# Tuning a nanobody against a Bradyrhizobium NTF2 family protein

The starting design was a nanobody (VHH) modelled against a largely helical patch on a nuclear transport factor 2 family protein from an unclassified Bradyrhizobium. All structures and outcomes here were computed, not measured, with each effect inferred by comparing predicted interfaces.

Target sequence: MSSIDLIAIAIDWLDAYRAGDLFIVDCYADDASLQCDCGDKKELRGAHAIAAYWHQRFVETCAGDLIDLQWNGSDVVLHFRASDEILQAVLTFNPDGSLQRSRRALFNNQAAIGTENP

Starting nanobody: QVQLVESGGGSVQAGGSLRLSCAASGNISKFSVMGWFRQAPGKEREGVAALEVLLEVPYYADSVKGRFTVSLDNAKNTVYLQMNSLKPEDTALYYCAARERGRVRGPFDPEAYNYWGQGTQVTVSA

In silico complex, binder last:
Amino acid sequence: MSSIDLIAIAIDWLDAYRAGDLFIVDCYADDASLQCDCGDKKELRGAHAIAAYWHQRFVETCAGDLIDLQWNGSDVVLHFRASDEILQAVLTFNPDGSLQRSRRALFNNQAAIGTENP
Amino acid sequence: QVQLVESGGGSVQAGGSLRLSCAASGNISKFSVMGWFRQAPGKEREGVAALEVLLEVPYYADSVKGRFTVSLDNAKNTVYLQMNSLKPEDTALYYCAARERGRVRGPFDPEAYNYWGQGTQVTVSA
């Protein structure tokens, strides 16, 4: 790869999440963290904890369709479906393109962008 | 600097069993995946089995499911391939391979693997 395309890496991340592919862990840096605000707020650090998290996540549910993607320097923000819900993921990348931090949460329309209610 | 050394190949009659070993120089926990590929004469190299190293989650090619088992002994830095119910179609040069963390790739994409052994021959007679 002659240059680092964070959007492409983020799309590969989501595709692995949609496929239930544990190799999603491969893009995380060795000292990466993962935060999930999905009921039980958790912060996990290191490769083994992150792998265990994704392994369990794929037993429960996988991602669905991408709704929206925004890029902001070292961050990529994704909104996507999972089951009946919309999730937000914020992926924060190191300069070498490895994933330093991921945060995944239910997307709260009222808190983030107002309400869908007309 | 990282070396993978296969052993355990040989000749066996159809229906027999062999166990391949792949010893790694260094700490296996730096690898995200260790796996086995094979190449028969005149054919493309194909993935056989792979093991996600942290949780030891196995993946198998459809042609070997139920017959082959991949496993890891962390204390010995060694991954194994137990091959049962061998068929003449399993005849090939078997390669151990490993990859470190990086781009998200499938378990059987050979371009994703950074480390390769020299191979061990498995020959299955009809």

Residues are numbered sequentially along each chain, not by an antibody scheme. The nanobody's Val33, Glu52, Tyr59, Val104 and Pro107 gathered around target Phe23. In CDR2, Leu54 and Leu55 lay along the target helix bearing His48 and Ala51, while Val57 met target Leu22. The polar contacts centred on target Asp26, which was engaged by Ser32 from CDR1 and by Arg99 and Gly102 from CDR3, with binder Arg101 reaching on to target Asp30. Each round was built on the baseline, meaning the best design up to that point.

## Round 1: positions 32 and 101

Mutating serine 32 to arginine and arginine 101 to tryptophan was predicted to diminish binding sharply. Ser32 had hydrogen-bonded to target Asp26, while Arg101 had rested on Asp26, bonded to the target's Tyr28 backbone and formed a salt bridge with Asp30. The variant could not be placed reliably. Tryptophan cannot replace that charge pair, a plausible cost, although either mutation could have been responsible.

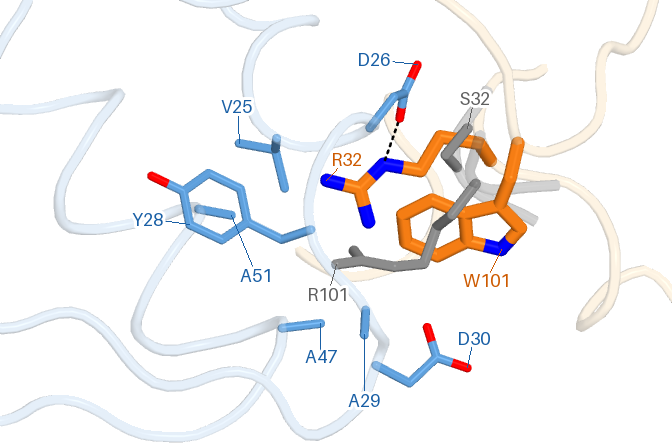
Arginine 101 to tryptophan and serine 32 to arginine, with old side chains in gray, new ones in orange and target residues, including Asp26, Tyr28 and Asp30, in blue. The close-ups each come from a single predicted structure, whose polar contacts are dashed; a bond that most other predictions lack is treated as absent in the text.

## Round 2: positions 54 and 57

Leucine 54 to arginine, paired with valine 57 to leucine, came out far behind in the prediction. Leu54 had covered target Ala47, His48 and Ala51, and Val57 had touched target Leu22. No dependable pose emerged. A charged group may have suited that alanine-rich surface poorly, but its effect could not be separated from the extra bulk at 57.

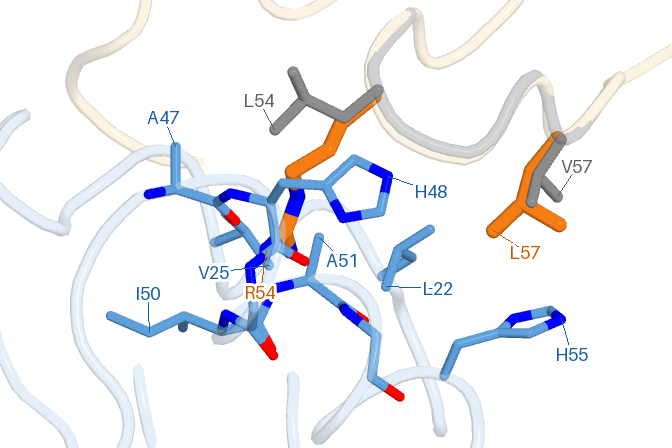
Leucine 54 to arginine and valine 57 to leucine, overlaid on the baseline pose near target Leu22, Ala47, His48 and Ala51.

## Round 3: position 100

Glutamate 100 to threonine was predicted to be neutral. Neither side chain made a lasting contact with the target, which probably explains why a charge could be removed between two interface arginines in CDR3. The baseline kept its glutamate.

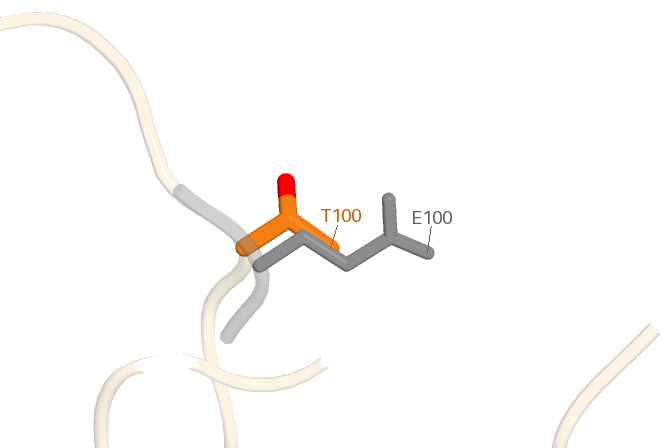
Glutamate 100 to threonine, with no target residue near enough to be drawn.

## Round 4: position 103

With arginine 103 changed to asparagine, the nanobody was expected to be a much weaker binder. This CDR3 arginine had only grazed target Asp12 and Asp26, yet without it the pose became uncertain. Such faint contacts do not explain so large an effect, although longer-range attraction to the two carboxylates may have mattered.

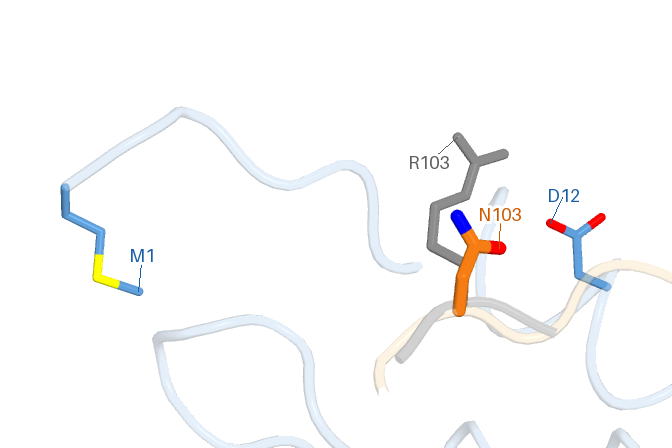
Arginine 103 to asparagine beside target Met1 and Asp12.

## Round 5: positions 52 and 59

The combination of glutamate 52 to valine and tyrosine 59 to asparagine underperformed in silico. In CDR2, Glu52 had lain against target Leu22 and Phe23, and Tyr59 against Phe23. The variant had no well-defined placement. Both replacements were shorter, so they may have left this hydrophobic pair less well covered.

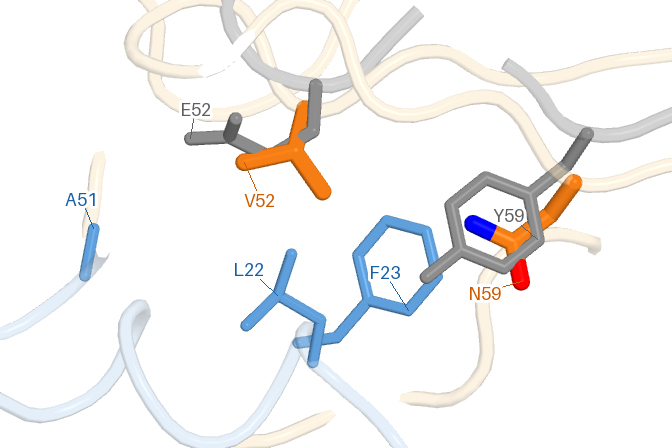
Glutamate 52 to valine and tyrosine 59 to asparagine, with target Leu22, Phe23 and Ala51.

## Round 6: positions 55 and 101

Leucine 55 to methionine together with arginine 101 to isoleucine was predicted to be strongly deleterious. Leu55 had sat against target His48, Ala51 and His55, and Arg101 had tied CDR3 to target Tyr28 and Asp30. The new complex was too uncertain to read. As in round 1, losing the arginine's polar contacts was a reasonable suspect, but a second mutation again clouded the case.

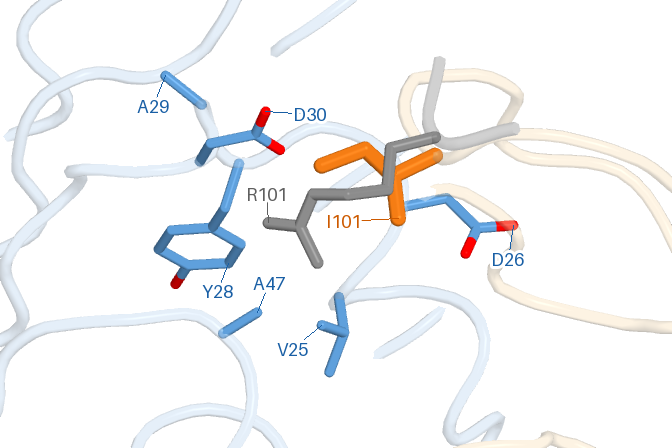
Arginine 101 to isoleucine, superposed on the baseline pose beside target Asp26, Tyr28 and Asp30.

## Round 7: positions 33 and 52

Changing valine 33 to alanine and glutamate 52 to methionine was predicted to boost binding. Ala33 still touched target Phe23, while Met52 kept the contacts with target Leu22 and Phe23 and extended to Val25. Binder Arg99 also settled against Phe23.

Methionine offers a flexible, nonpolar chain where a carboxylate had faced hydrophobic residues, and the smaller alanine may have made room for it. The two contributions were not separated, and both mutations entered the baseline.

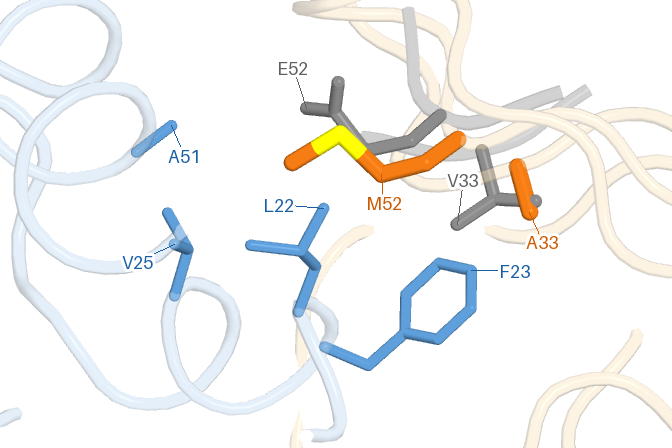
Glutamate 52 to methionine and valine 33 to alanine, with target Leu22, Phe23 and Val25.

## Round 8: positions 54 and 59

A variant carrying leucine 54 to lysine and tyrosine 59 to methionine underperformed badly in silico. In the baseline, Tyr59 both contacted target Phe23 and hydrogen-bonded to the Leu22 backbone, while Leu54 still lay on the target helix at Ala47, His48 and Ala51. No convincing pose was found. Methionine lacks the tyrosine's ring and hydroxyl, and lysine brings charge to a largely nonpolar contact, so either could have hurt.

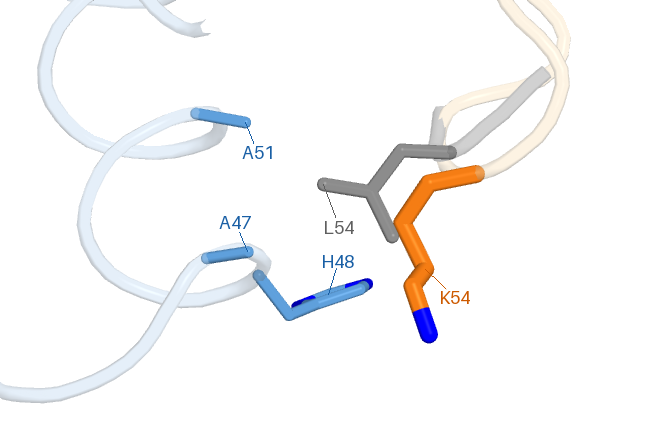
Leucine 54 to lysine, placed on the baseline pose next to target Ala47, His48 and Ala51.

## Round 9: position 54

On its own, leucine 54 to phenylalanine came out about level in the prediction. The ring touched target Ala47 but gave up the leucine's contacts with His48 and Ala51. This suggested that the position could accept another hydrophobic shape without needing those exact contacts. Leucine stayed in the baseline.

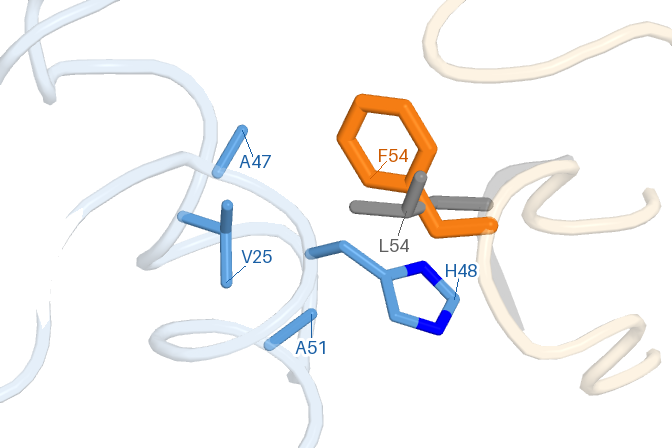
Leucine 54 to phenylalanine near target Val25, Ala47, His48 and Ala51.

## Round 10: position 104

Valine 104 to isoleucine outperformed the baseline in silico. The valine had fitted against target Phe23, Ile24 and Cys27, and isoleucine kept these while also reaching target Asp12. One more carbon on the same beta-branched frame probably filled the space between the target helices more fully. The hydrogen bond from binder Tyr59 to the target's Leu22 backbone disappeared, apparently at a tolerable cost, and Ile104 was carried forward.

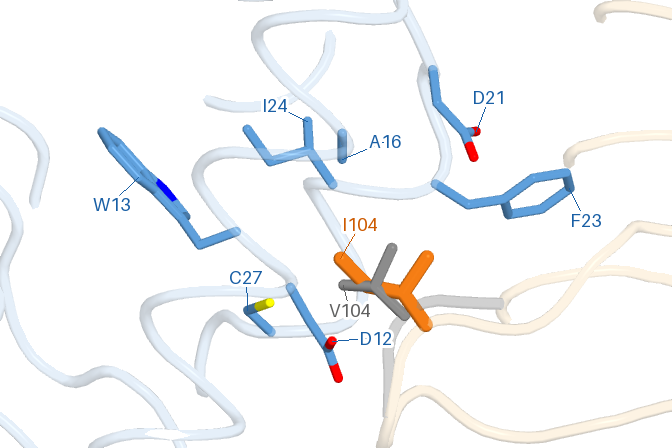
Valine 104 to isoleucine among target Asp12, Ala16, Phe23, Ile24 and Cys27.

## Round 11: positions 54 and 99

After mutation of leucine 54 to tyrosine and arginine 99 to phenylalanine, the design was expected to be a far weaker binder. Arg99 had leaned on target Phe23 and formed a salt bridge with Asp26, and Leu54 had contacted the target helix around Ala51. The variant's position on the target was unresolved. Since an aromatic ring had been tolerated at 54, suspicion fell more on the missing arginine, though the tyrosine hydroxyl was never tested alone.

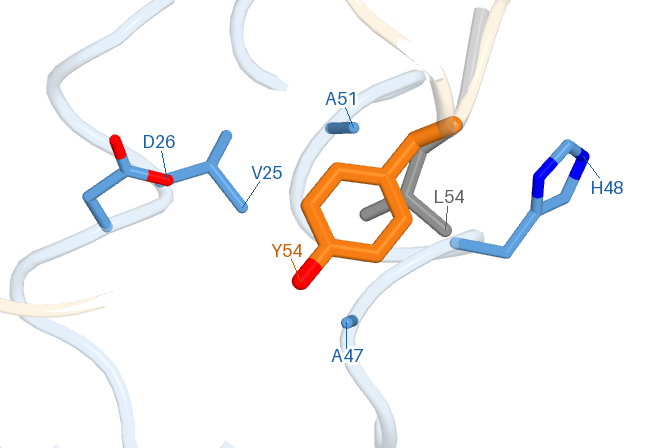
Leucine 54 to tyrosine, with target Ala47, His48 and Ala51.

## Round 12: positions 32 and 110

Serine 32 to isoleucine, made alongside proline 110 to leucine, was predicted to be beneficial. Position 32 traded its hydrogen bond to target Asp26 for packing across Phe23, Val25 and Asp26. Nearby, binder Arg101 recovered its bond to the target's Tyr28 backbone, and the binder's Gly102 backbone picked up bonds to target Asp26 and Cys27, partly restoring contacts seen at the start.

Neither proline nor leucine at 110 engaged the target steadily. The new hydrophobic packing was thus the more obvious explanation, but an effect of Leu110 on the shape of CDR3 could not be excluded. Both were kept.

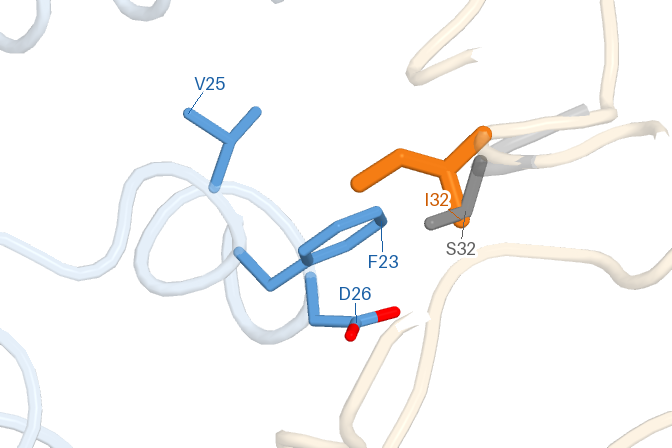
Serine 32 to isoleucine beside target Phe23, Val25 and Asp26.

## Round 13: position 99

Arginine 99 to tryptophan fell far behind in the prediction. The arginine had combined packing against target Phe23 with a salt bridge to Asp26, and the tryptophan variant found no reliable pose. With round 11, this suggested that an aromatic ring is a poor substitute for a slender, positively charged side chain here.

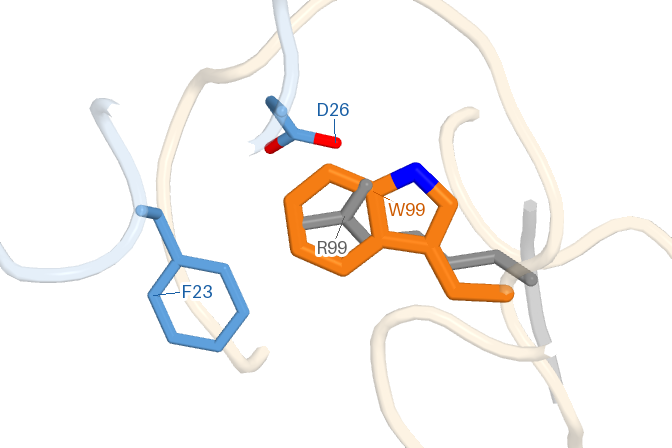
Arginine 99 to tryptophan, overlaid on the baseline pose with target Phe23 and Asp26.

## Round 14: position 102

Mutating glycine 102 to histidine was predicted to diminish binding greatly. The glycine's backbone had hydrogen-bonded to target Asp26 and Cys27, whereas histidine only brushed those residues. Having no side chain, glycine permits close approach and unusual backbone angles, and this part of CDR3 probably needed one or both.

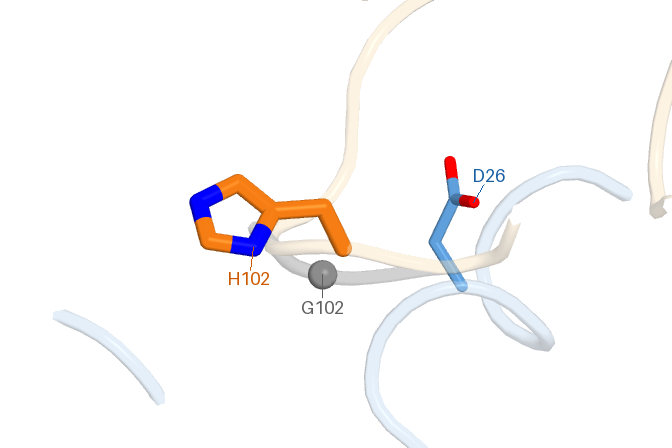
Glycine 102 to histidine next to target Asp26.

## Round 15: positions 32 and 105

Together, isoleucine 32 to leucine and arginine 105 to histidine underperformed by a wide margin in silico. Leu32 still met target Phe23, Val25 and Asp26, and His105 preserved the backbone hydrogen bond to Asp26, so the contacts did not explain the result. Altered branching at 32 or lost positive charge near an acidic surface were both possibilities.

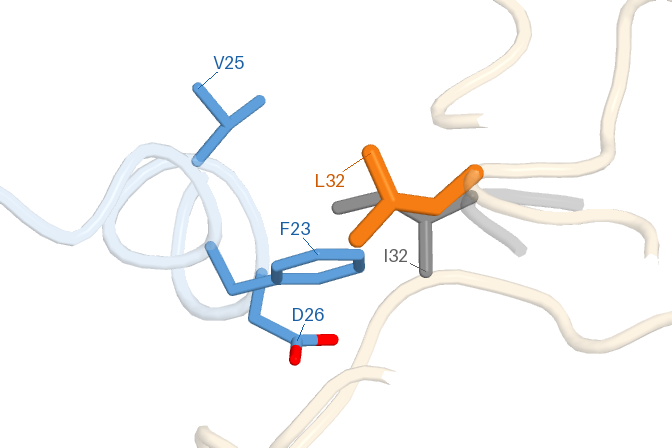
Isoleucine 32 to leucine, with target Phe23, Val25 and Asp26.

## Round 16: position 104

Isoleucine 104 to tryptophan was predicted to be highly deleterious. By then the isoleucine was nestled among target Asp12, Ala16, Phe23, Ile24, Asp26 and Cys27, and with tryptophan no trustworthy complex was obtained. A site that had accommodated one extra carbon was probably too small for an indole.

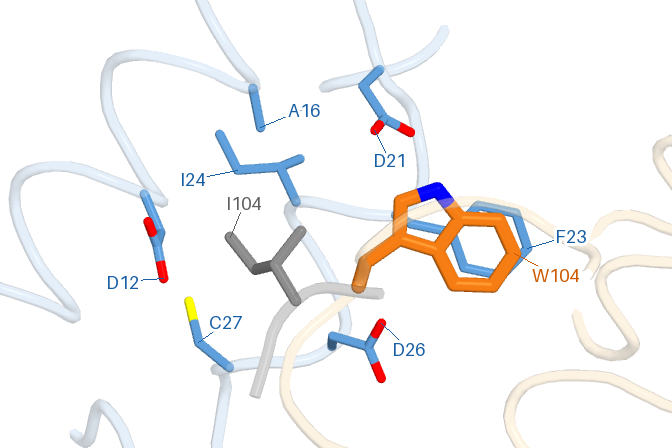
Isoleucine 104 to tryptophan, superposed on the baseline pose among target Asp12, Ala16, Phe23, Ile24 and Cys27.

## Round 17: positions 104 and 107

Returning isoleucine 104 to valine while changing proline 107 to valine gave a design expected to be a weaker binder. Val104 retained only target Asp12 and Cys27, and binder Gly102 lost its backbone bond to Cys27. Val107 touched target Phe23 as the proline had. The result agreed with the preference for isoleucine in round 10, although removing the proline may also have loosened the loop.

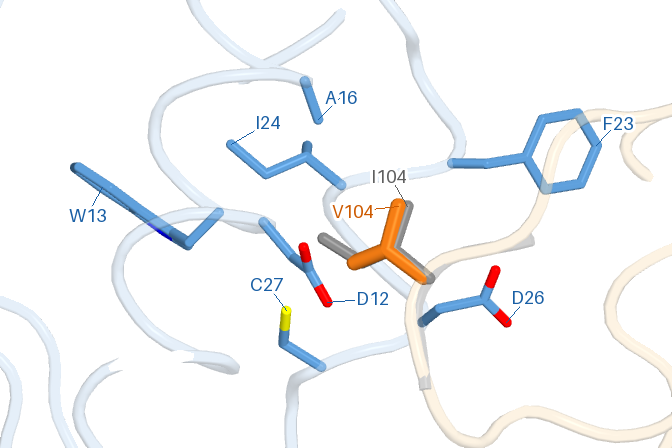
Isoleucine 104 to valine near target Asp12, Ala16, Phe23, Ile24 and Cys27.

## Round 18: positions 59 and 101

Tyrosine 59 to threonine with arginine 101 to leucine came out a long way behind in the prediction. Tyr59 had flanked target Phe23, and Arg101 had run across target Val25 and Asp26 to bond with the Tyr28 backbone and Asp30. The variant could not be positioned with confidence. Leucine might mimic the arginine's aliphatic stem but not its polar tip, and threonine offers much less surface than tyrosine, so both may have contributed.

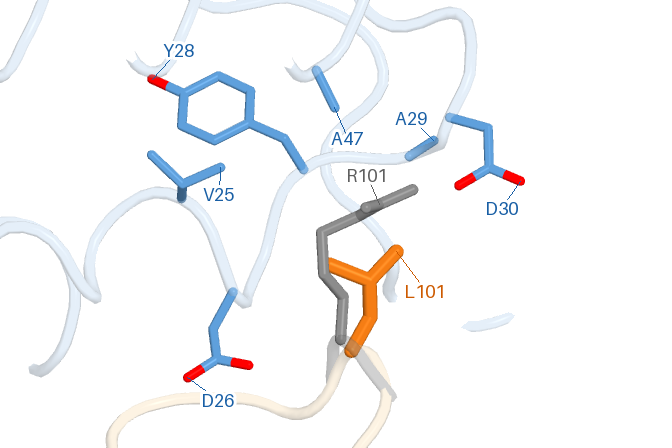
Arginine 101 to leucine, placed on the baseline pose beside target Val25, Asp26, Tyr28 and Asp30.

## The final design

The best design was the baseline established in round 12, which came out far ahead of the starting nanobody in the prediction. It carried serine 32 to isoleucine, valine 33 to alanine, glutamate 52 to methionine, valine 104 to isoleucine and proline 110 to leucine, and its interface was modelled with confidence.

Final nanobody: QVQLVESGGGSVQAGGSLRLSCAASGNISKFIAMGWFRQAPGKEREGVAALMVLLEVPYYADSVKGRFTVSLDNAKNTVYLQMNSLKPEDTALYYCAARERGRIRGPFDLEAYNYWGQGTQVTVSA

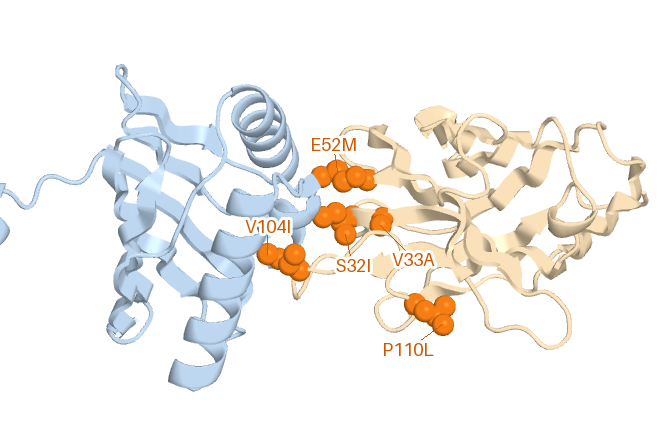
The whole final complex, with the target in pale blue, the binder in pale orange and side chains that differ from the start as orange spheres.

## What this target wants from a binder

The predictions favored close hydrophobic cover over target Leu22, Phe23 and Val25. The binder supplied it with Ile32, a small Ala33 and a flexible Met52, supported by Val57, Tyr59 and Pro107. At binder position 104, size appeared critical, with isoleucine preferred to valine and tryptophan strongly disfavored. Binder Leu54 and Leu55 covered the target helix around Ala51. Phenylalanine was tolerated at 54, whereas charged residues and tyrosine fared poorly there, though only ever tested alongside other mutations.

Around the target's acidic residues, the predictions favored an arginine-rich CDR3. In the final model, binder Arg99 paired with target Asp26, Arg101 with target Asp30, and Arg103 with target Asp12 while resting on Ile9. The evidence was most direct for positions 99 and 103, which were mutated alone. Binder Gly102 appeared to let the loop backbone bond closely to target Asp26 and Cys27. The changes to avoid, by these predictions, were removing those arginines, adding bulk at 102 and overfilling the site at 104.